Scientist: The starting design is a 64-residue minibinder: MSSRDFASREELKAYFRSKLEEFKEKLADYKELLANSSSKRARRLLKFIIKDLEKKVANWEAHL
Its target is a bacterial plasmid pRiA4b Orf3-like domain-containing protein: MDNSDAGTRGGQDSVLEVRVTLVDSVPEIWRRFELRGSLTLNQVHQVLQTAFGWEDAHLHRFVTSDPFAPLRPVDGEFPEVPQWLPGQQCEEPGDRSEEDCSLDQLLALGSGKAFYEYDFGDSWLHRLELVSRRPADDESPPARLIDGARRGPLEDSGGFPGYEEIMDALADVSHPDHAEHSAWVADMTGSDAPFDPAFLDVPAVNRTLVEQFRRTQAERKRRK

Backbone model:
């Protein structure tokens, strides 16, 4: 009997504790997850969309190093800069399909770090950091939000400078754009309640994650 | 809204303006590297990085 056949759904799956931080957020906007290492990157994309409140209205990519940090040559050569994208968007020789890469593989390539950029215009850069790893058991869901801090920024708010401009307008009734931004925020959130940039409902996020993975599993059963 | 919250927002704007200047400096450095590079592979990589960084600079300039 081969030890690699250690008796589970794949025998080798792990639960990864991953901390995800929105780069340049102040105060820090972050989420801490338990994620199956076998999740494909398109599944990780969907988890991040749900947990940060994104609307999946823009392009995204995964990379293993900060795409905005300086590149330095190693032994006189620039390193390869692979990116993982939906397969139909892979246009460059270094592009790879996100459906062909697992979270385990991405984090191994990044030595425990990776990045997820959502919306190449607003440039919401998320840094993923592996905190710990353990074997999965039959109680381990595909994804679970453990905790976090603060509401994700509003979709289409113009990156952090644009988002903060909206926050300035909301906080000051005499601001010339107060009424316009208040109306826009009410439309985006579906609520006239005062906007709370610190709001995070962990149980609600987890209910959505459970439903997302349940639908995917039911869909696969119907195809069989 | 307290005056402390207003002053904190001004500090955040200053932080973002500082980051924008860093991005502009890096962009200028990459453009100089591109101008001085004859390697086909290096030029392609630099053009990709420059394109992405130009988009970020343009977006941040529009809001700051």
């Amino acid at each position: 009997m081969d030890n690699s056949d250690a008796g589970t759904r794949g025998g080798q799956d792990s639960v990864l504790e991953v901390r995800v931080t929105l780069v340049d957020s102040v105060p820090e906007i972050w989420r801490r997850f338990e994620l199956r290492g076998s999740l494909t990157l398109n599944q990780v994309h969907q988890v991040l969309q749900t947990a940060f409140g994104w609307e999946d209205a823009h392009l995204h990519r995964f990379v293993t190093s900060d795409p905005f940090a300086p590149l330095r040559p190693v032994d006189g050569e620039f390193p390869e800069v692979p990116q993982w994208l939906p397969g139909q968007q892979c246009e460059e020789p270094g592009d790879r399909s996100e459906e062909d890469c697992s979270l385990d593989q991405l984090l191994a390539l990044g030595s425990g770090k990776a990045f997820y950029e959502y919306d190449f215009g607003d440039s919401w850069l998320h840094r993923l950091e592996l905190v710990s790893r353990r074997p999965a058991d039959d109680e381990s869901p595909p994804a679970r939000l453990i905790d976090g801090a603060r509401r994700g920024p509003l979709e289409d708010s113009g990156g952090f400078p644009g988002y903060e401009e909206i926050m300035d307008a909301l906080a000051d009734v005499s601001h010339p754009d107060h009424a316009e931004h208040s109306a826009w925020v009410a439309d985006m959130t579906g609520s006239d309640a005062p906007f709370d940039p610190a709001f995070l409902d962990v149980p609600a996020v987890n209910r959505t994650l459970v439903e997302q993975f349940r639908r995917t599993q039911a869909e696969r059963k119907r195809r069989k | 809204m307290s005056s402390r919250d207003f002053a904190s927002r001004e500090e955040l704007k200053a932080y973002f303006r500082s980051k924008l200047e860093e991005f502009k400096e890096k962009l200028a450095d990459y453009k100089e590297l591109l101008a001085n590079s004859s390697s086909k592979r290096a030029r392609r990589l630099l053009k990709f990085i420059i394109k992405d960084l130009e988009k970020k600079v343009a977006n941040w300039e529009a809001h700051l």
How does the binder sit?

Colleague: It has two helices, but no dependable placement on the target. None of these binders has been made or tested, so structures and binding effects alike are predictions.

Scientist: Y15F removes a hydroxyl from the binder's first helix, where Tyr15 has no assignable contacts. Does binding survive intact?

Colleague: Yes, predicted binding is about the same. The placement remains uncertain, so the hydroxyl's role can't be read. The start stays the running best.

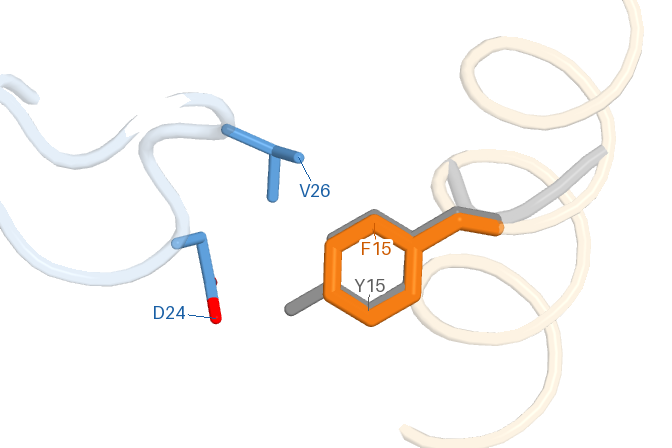
Y15F near target Asp24 and Val26, with the old side chain gray, the new one orange and target residues blue. In every panel, a dashed line is a polar contact in that particular model; the text counts only contacts that most of the models share.

Scientist: M1Y puts a ring at the binder's N-terminus, where Met1's partners are unknown. Is binding increased, decreased or unchanged?

Colleague: Essentially unchanged in the prediction. The binder still has no clear position, and we keep Met1.

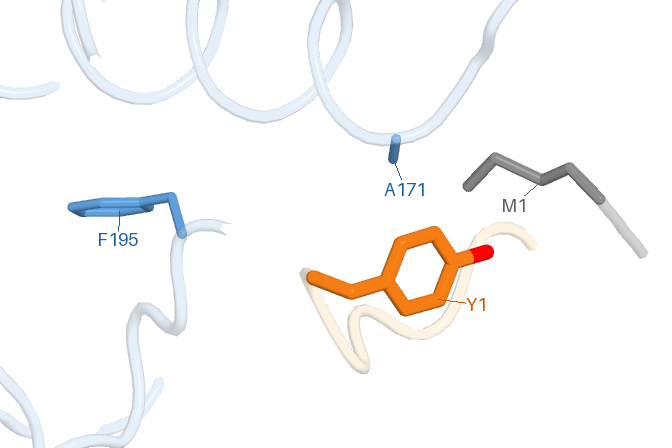
M1Y near target Ala171 and Phe195, with the old binder laid onto the new pose.

Scientist: H63M replaces a histidine late in the second helix, also without reliable contacts. Could it cost the binder some grip?

Colleague: Yes, the modelled grip loosens. Methionine lacks histidine's polar ring, but there is no trustworthy interface to show why that would matter.

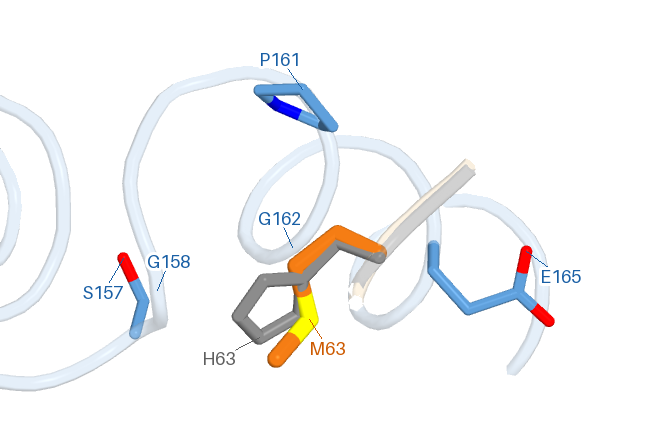
H63M near target Pro161, Gly162 and Glu165.

Scientist: N59W enlarges Asn59 on the same helix, whose partners are equally unclear. Will this design bind worse?

Colleague: Yes, it is predicted to. Tryptophan may be too bulky to replace a small amide here, though the uncertain placement makes that a guess.

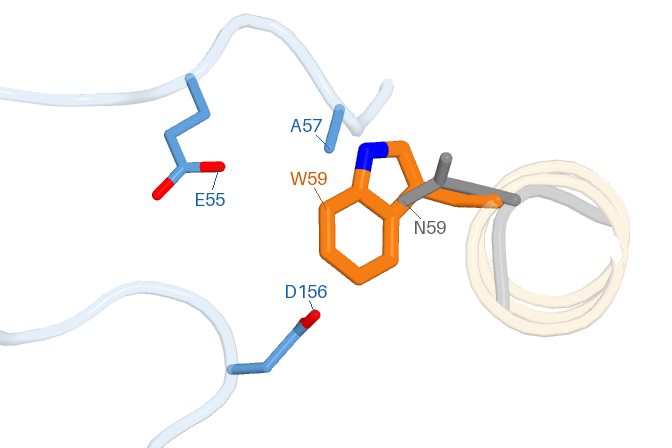
N59W near target Glu55, Ala57 and Asp156, with the old binder laid onto the new pose.

Scientist: What's the verdict on F16K, in the first helix, where Phe16 has no established contacts?

Colleague: Unfavorable: weaker predicted binding, again without a settled pose. Trading a ring for a charge could remove hydrophobic packing, within the binder or against the target.

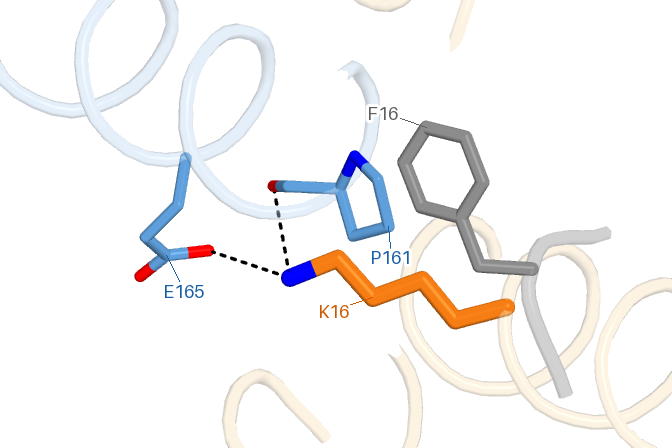
F16K near target Pro161 and Glu165, with the old binder laid onto the new pose.

Scientist: L45D puts a short acid in the second helix, replacing a leucine with undefined contacts. Does binding survive?

Colleague: Yes, and it is predicted to improve. The binder now takes a definite position, with Asp45 against target Val81, despite the like charge of target Glu80 nearby. A shorter, polar side chain may suit this loop better. This becomes the running best.

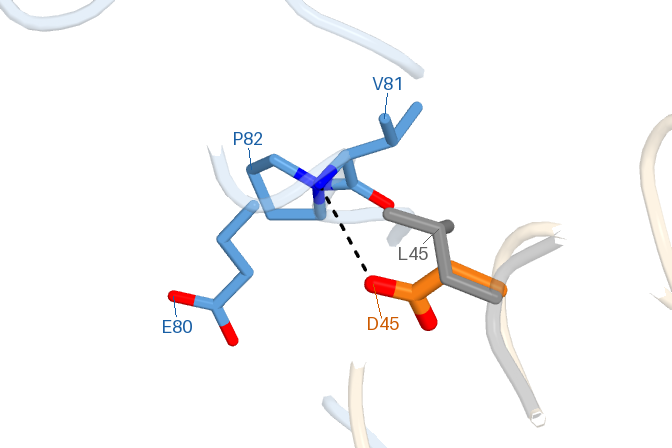
L45D near target Glu80, Val81 and Pro82, with the old binder laid onto the new pose.

Scientist: In that design, Lys19 on the first helix forms a salt bridge with target Asp24. How would you classify K19L?

Colleague: Predicted binding is about unchanged. Leucine rests against Asp24, binder Tyr15 loses its hydrogen bond to that residue, and binder His63 meets target Glu165. The new packing may offset the lost polar contacts. Lys19 stays.

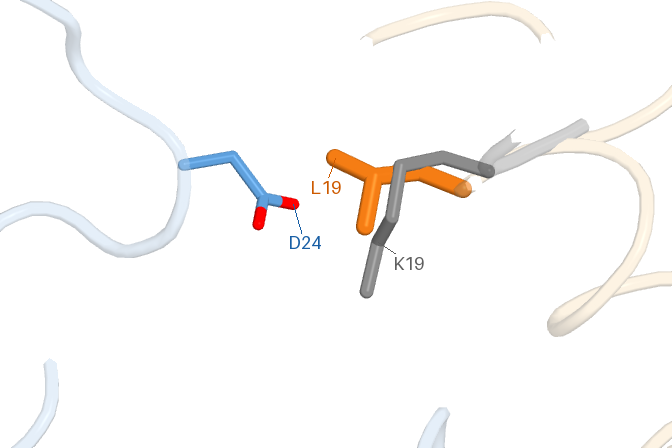
K19L beside target Asp24.

Scientist: Tyr30, also on the first helix, hydrogen-bonds to the backbone of target Pro67 and Ala69 and lies against Leu71. Could Y30A cost some grip?

Colleague: No, the computed grip stays much as before. Alanine only grazes Leu71, and binder Leu33 and Ile49 lose contact with target Phe78 and Val81. Binder Arg41 also leaves the like-charged target Arg96, which might compensate, but the contacts don't fully explain the tolerance. We keep Tyr30.

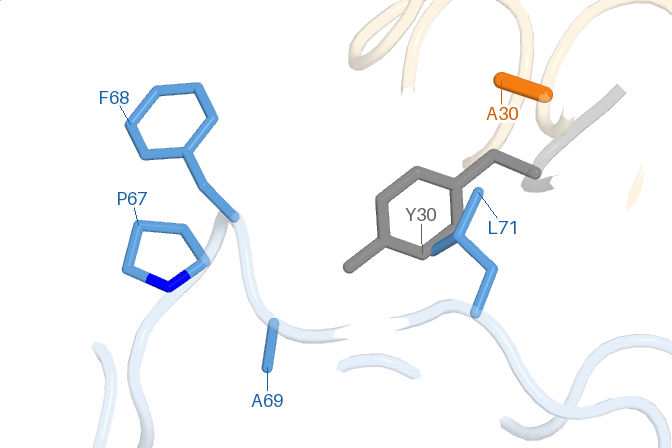
Y30A beside target Pro67, Phe68, Ala69 and Leu71.

Scientist: Phe48 on the second helix sits against target Arg61, Gln83 and Phe120. Is the F48Y design going to bind worse?

Colleague: Yes, worse by prediction, and its placement becomes unreliable. Perhaps the added hydroxyl is hard to accommodate where the phenylalanine ring sits.

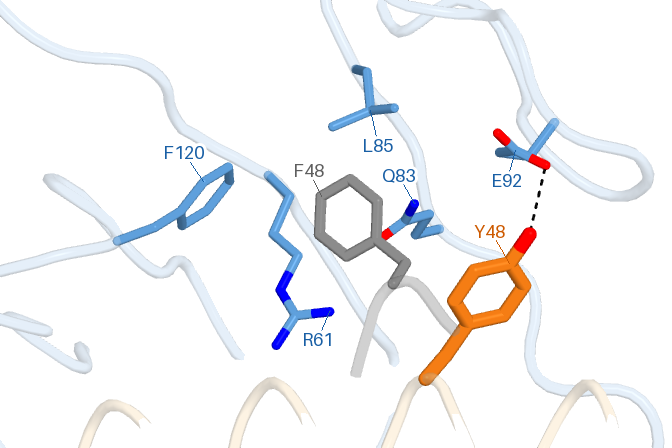
F48Y near target Arg61, Gln83 and Phe120.

Scientist: F48R swaps that same ring, with those same partners, for a long, positive side chain. What's the verdict?

Colleague: Favorable: far stronger predicted binding. Arg48 hydrogen-bonds to the target's Val81 backbone and to Gln83, which it also lies against. Binder Arg41 gains hydrogen bonds to the backbone of target Phe78 and Pro79. On the first helix, Tyr30 shifts a backbone bond from target Pro67 to Leu71, and some packing is lost. The bonds along the target loop plausibly outweigh repulsion from nearby target Arg61. The running best now carries L45D and F48R.

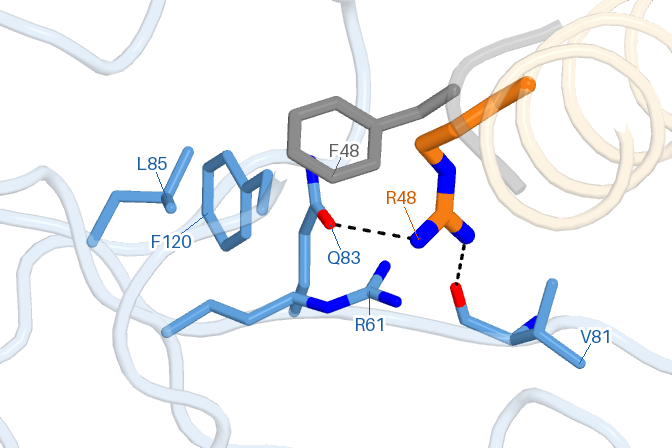
F48R near target Arg61, Val81, Gln83 and Phe120.

Scientist: Binder Asp45 now nestles against target Phe78 and Val81. Does binding survive D45Q intact?

Colleague: No, it is predicted to weaken sharply. Glutamine only brushes target Pro79, Glu80 and Val81, and binder Arg41 loses its backbone bonds. Binder Arg48 gains a salt bridge to target Asp95, but that doesn't rescue the design. Since leucine also does worse, aspartate's shortness or charge probably matters. It might help align Arg41 and Arg48, each about a helical turn away.

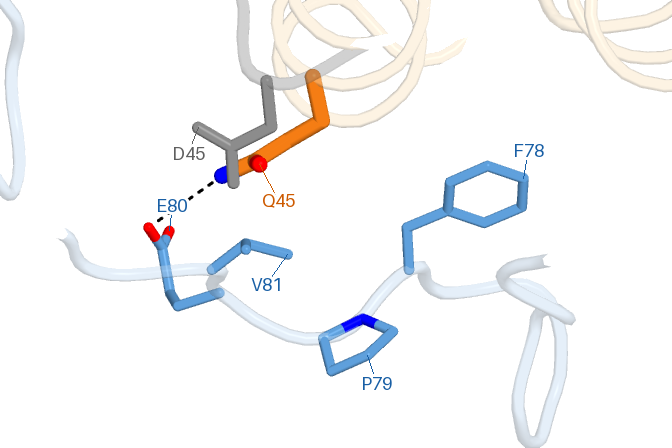
D45Q beside target Phe78, Pro79, Glu80 and Val81.

Scientist: Ser2, in the binder's opening loop, just skims target Pro197. Does S2R increase binding, decrease it or leave it unchanged?

Colleague: It leaves predicted binding about unchanged. Arg2 finds no lasting partner, although binder Leu33 gains contact with target Phe78. The position seems peripheral, and the change isn't carried forward.

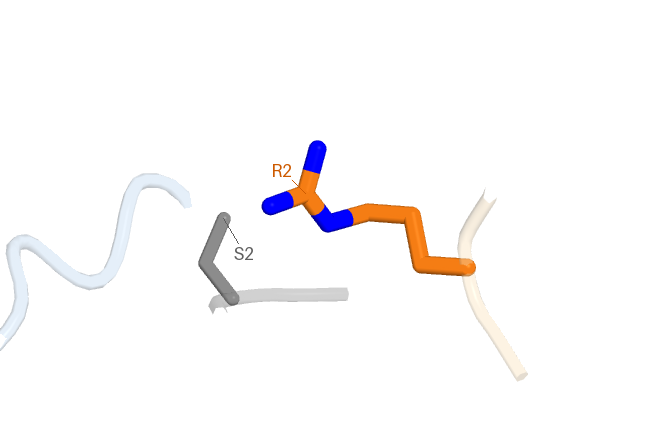
S2R with the old binder laid onto the new pose and no target residue close enough to draw.

Scientist: In the running best, binder Asn59 hydrogen-bonds to the backbone of target Gly158. Could N59Y cost some grip?

Colleague: Yes, the predicted grip loosens greatly, and the binder no longer has a clear pose. Together with the tryptophan result, this suggests that the glycine-rich target loop accepts a small amide but has little room for a ring.

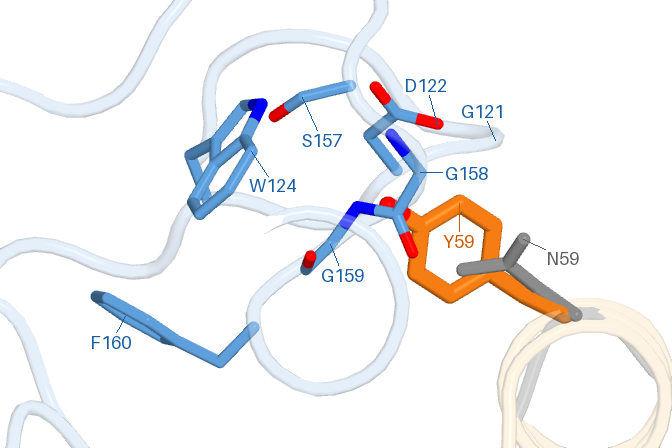
N59Y near target Asp122, Gly158 and Gly159, with the variant laid onto the earlier pose.

Scientist: Phe6, in the binder's opening loop, leans on target Val26. Will the F6Y design bind worse?

Colleague: No, it is expected to bind about equally. Tyrosine makes no consistent target contact, so the original packing probably contributes little. Phe6 stays.

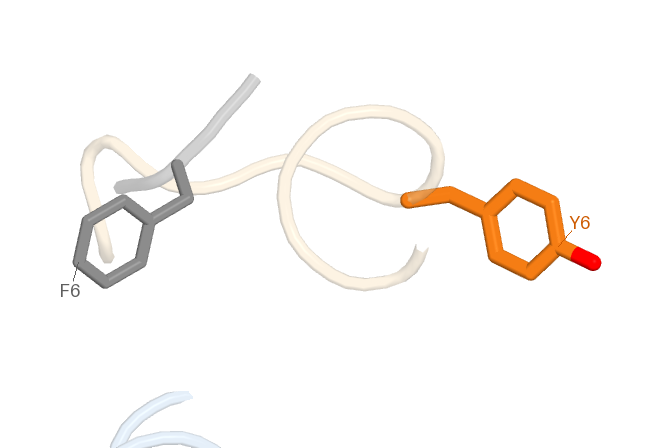
F6Y with the old binder laid onto the new pose and no target residue close enough to draw.

Scientist: R48Q shortens and neutralizes the binder arginine that bonds to target Val81 and Gln83 beside Arg61. What's the verdict?

Colleague: Unfavorable: much weaker predicted binding. Glutamine avoids the like charge but holds nothing steadily. Binder Arg41 also loses its bond to target Pro79, and binder Arg44 leaves target Pro93. Being polar seems insufficient without arginine's reach or charge.

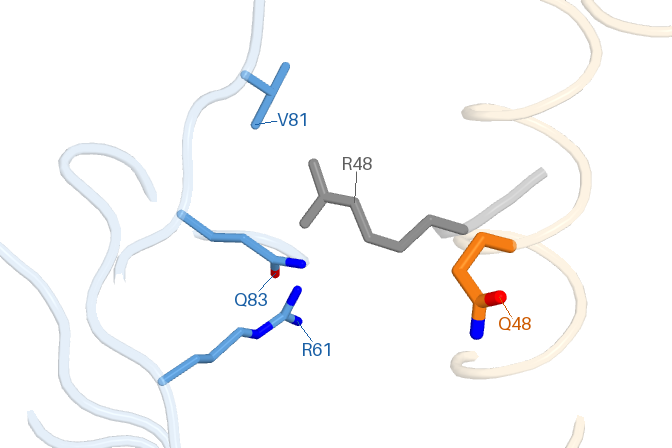
R48Q near target Arg61, Val81 and Gln83.

Scientist: Lys26 on the first helix hydrogen-bonds to the backbone of target Phe68 and rests on Pro70. Does binding survive K26N?

Colleague: Yes, and predicted binding improves greatly. Asparagine keeps the same contacts, while binder Phe23, Tyr30 and Leu33 gain packing against target Phe68, Ala69 and Phe78, respectively. Making the same bond with a shorter side chain may let the helix settle more snugly. K26N joins the running best.

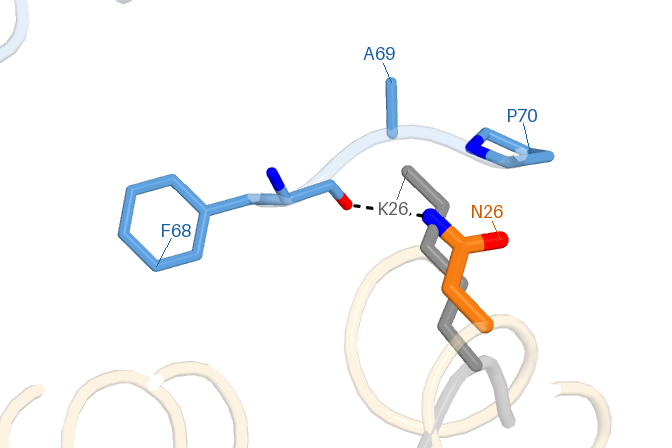
K26N beside target Phe68, Ala69 and Pro70.

Scientist: Here binder Arg48 still bonds to the target's Val81 backbone and touches Gln83, close to Arg61. How would you classify R48Y?

Colleague: Predicted binding is decreased. Tyrosine keeps the backbone bond and lies against Arg61 and Gln83. However, binder Asp52, while gaining contact with target Phe68, comes near the like-charged target Glu117. Binder Arg9 loses packing with target Asp168, as does binder Tyr30 with target Ala69 and Pro70. The ring may shift how the whole binder sits, so Arg48 stays.

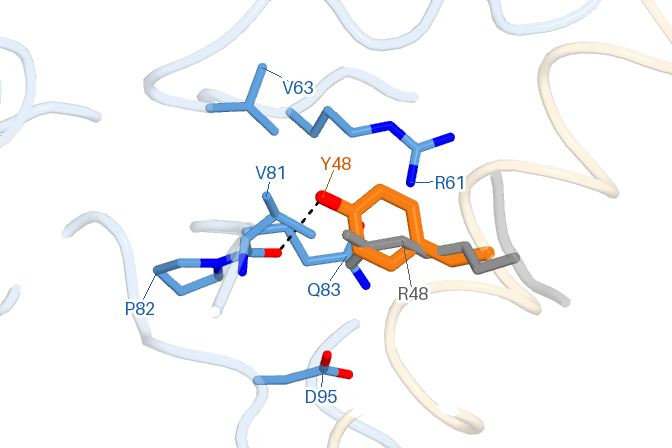
R48Y near target Arg61, Val81, Gln83 and Asp95.

Scientist: Which design is best overall?

Colleague: The one with K26N, L45D and F48R, which has a well-defined modelled interface and is predicted to bind far better than the start: MSSRDFASREELKAYFRSKLEEFKENLADYKELLANSSSKRARRDLKRIIKDLEKKVANWEAHL

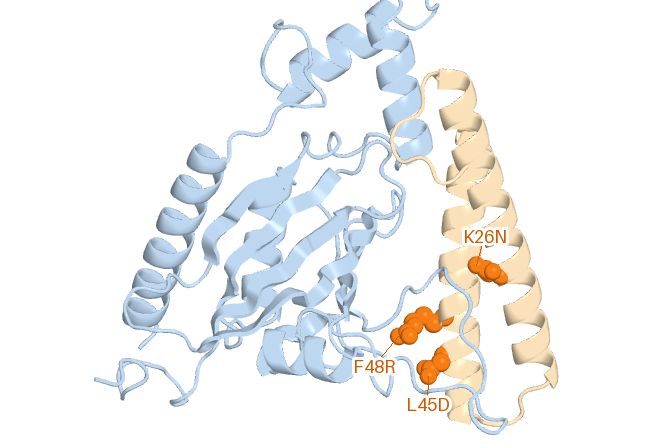
The final complex, with the target pale blue, the binder pale orange and the side chains changed by K26N, L45D and F48R as orange spheres.

Scientist: So what does this target want from a binder?

Colleague: The predictions favor polar side chains of the right length to hydrogen-bond to its loop backbones. On the binder, that means a short acid at 45 and a long arginine at 48, both bonding to target Val81 in the best design, with binder Arg41 holding the same loop. It also means small amides at 26 and 59, facing target Phe68 and Gly158.

Hydrophobic packing surrounds those bonds: binder Phe23 and Leu33 meet target Phe68 and Phe78, while binder Phe16 and His63 lie against target Pro161. Binder positions 1, 2, 6, 15, 19 and 30 tolerate the changes tried, so a visible contact isn't always a necessary one.

The predictions disfavor leucine or glutamine at 45, phenylalanine, tyrosine or glutamine at 48, large rings at 59, lysine at 16 or 26, and methionine at 63. They also caution against judging by charge alone, since both Asp45 and Arg48 improve predicted binding while landing near a like charge on the target.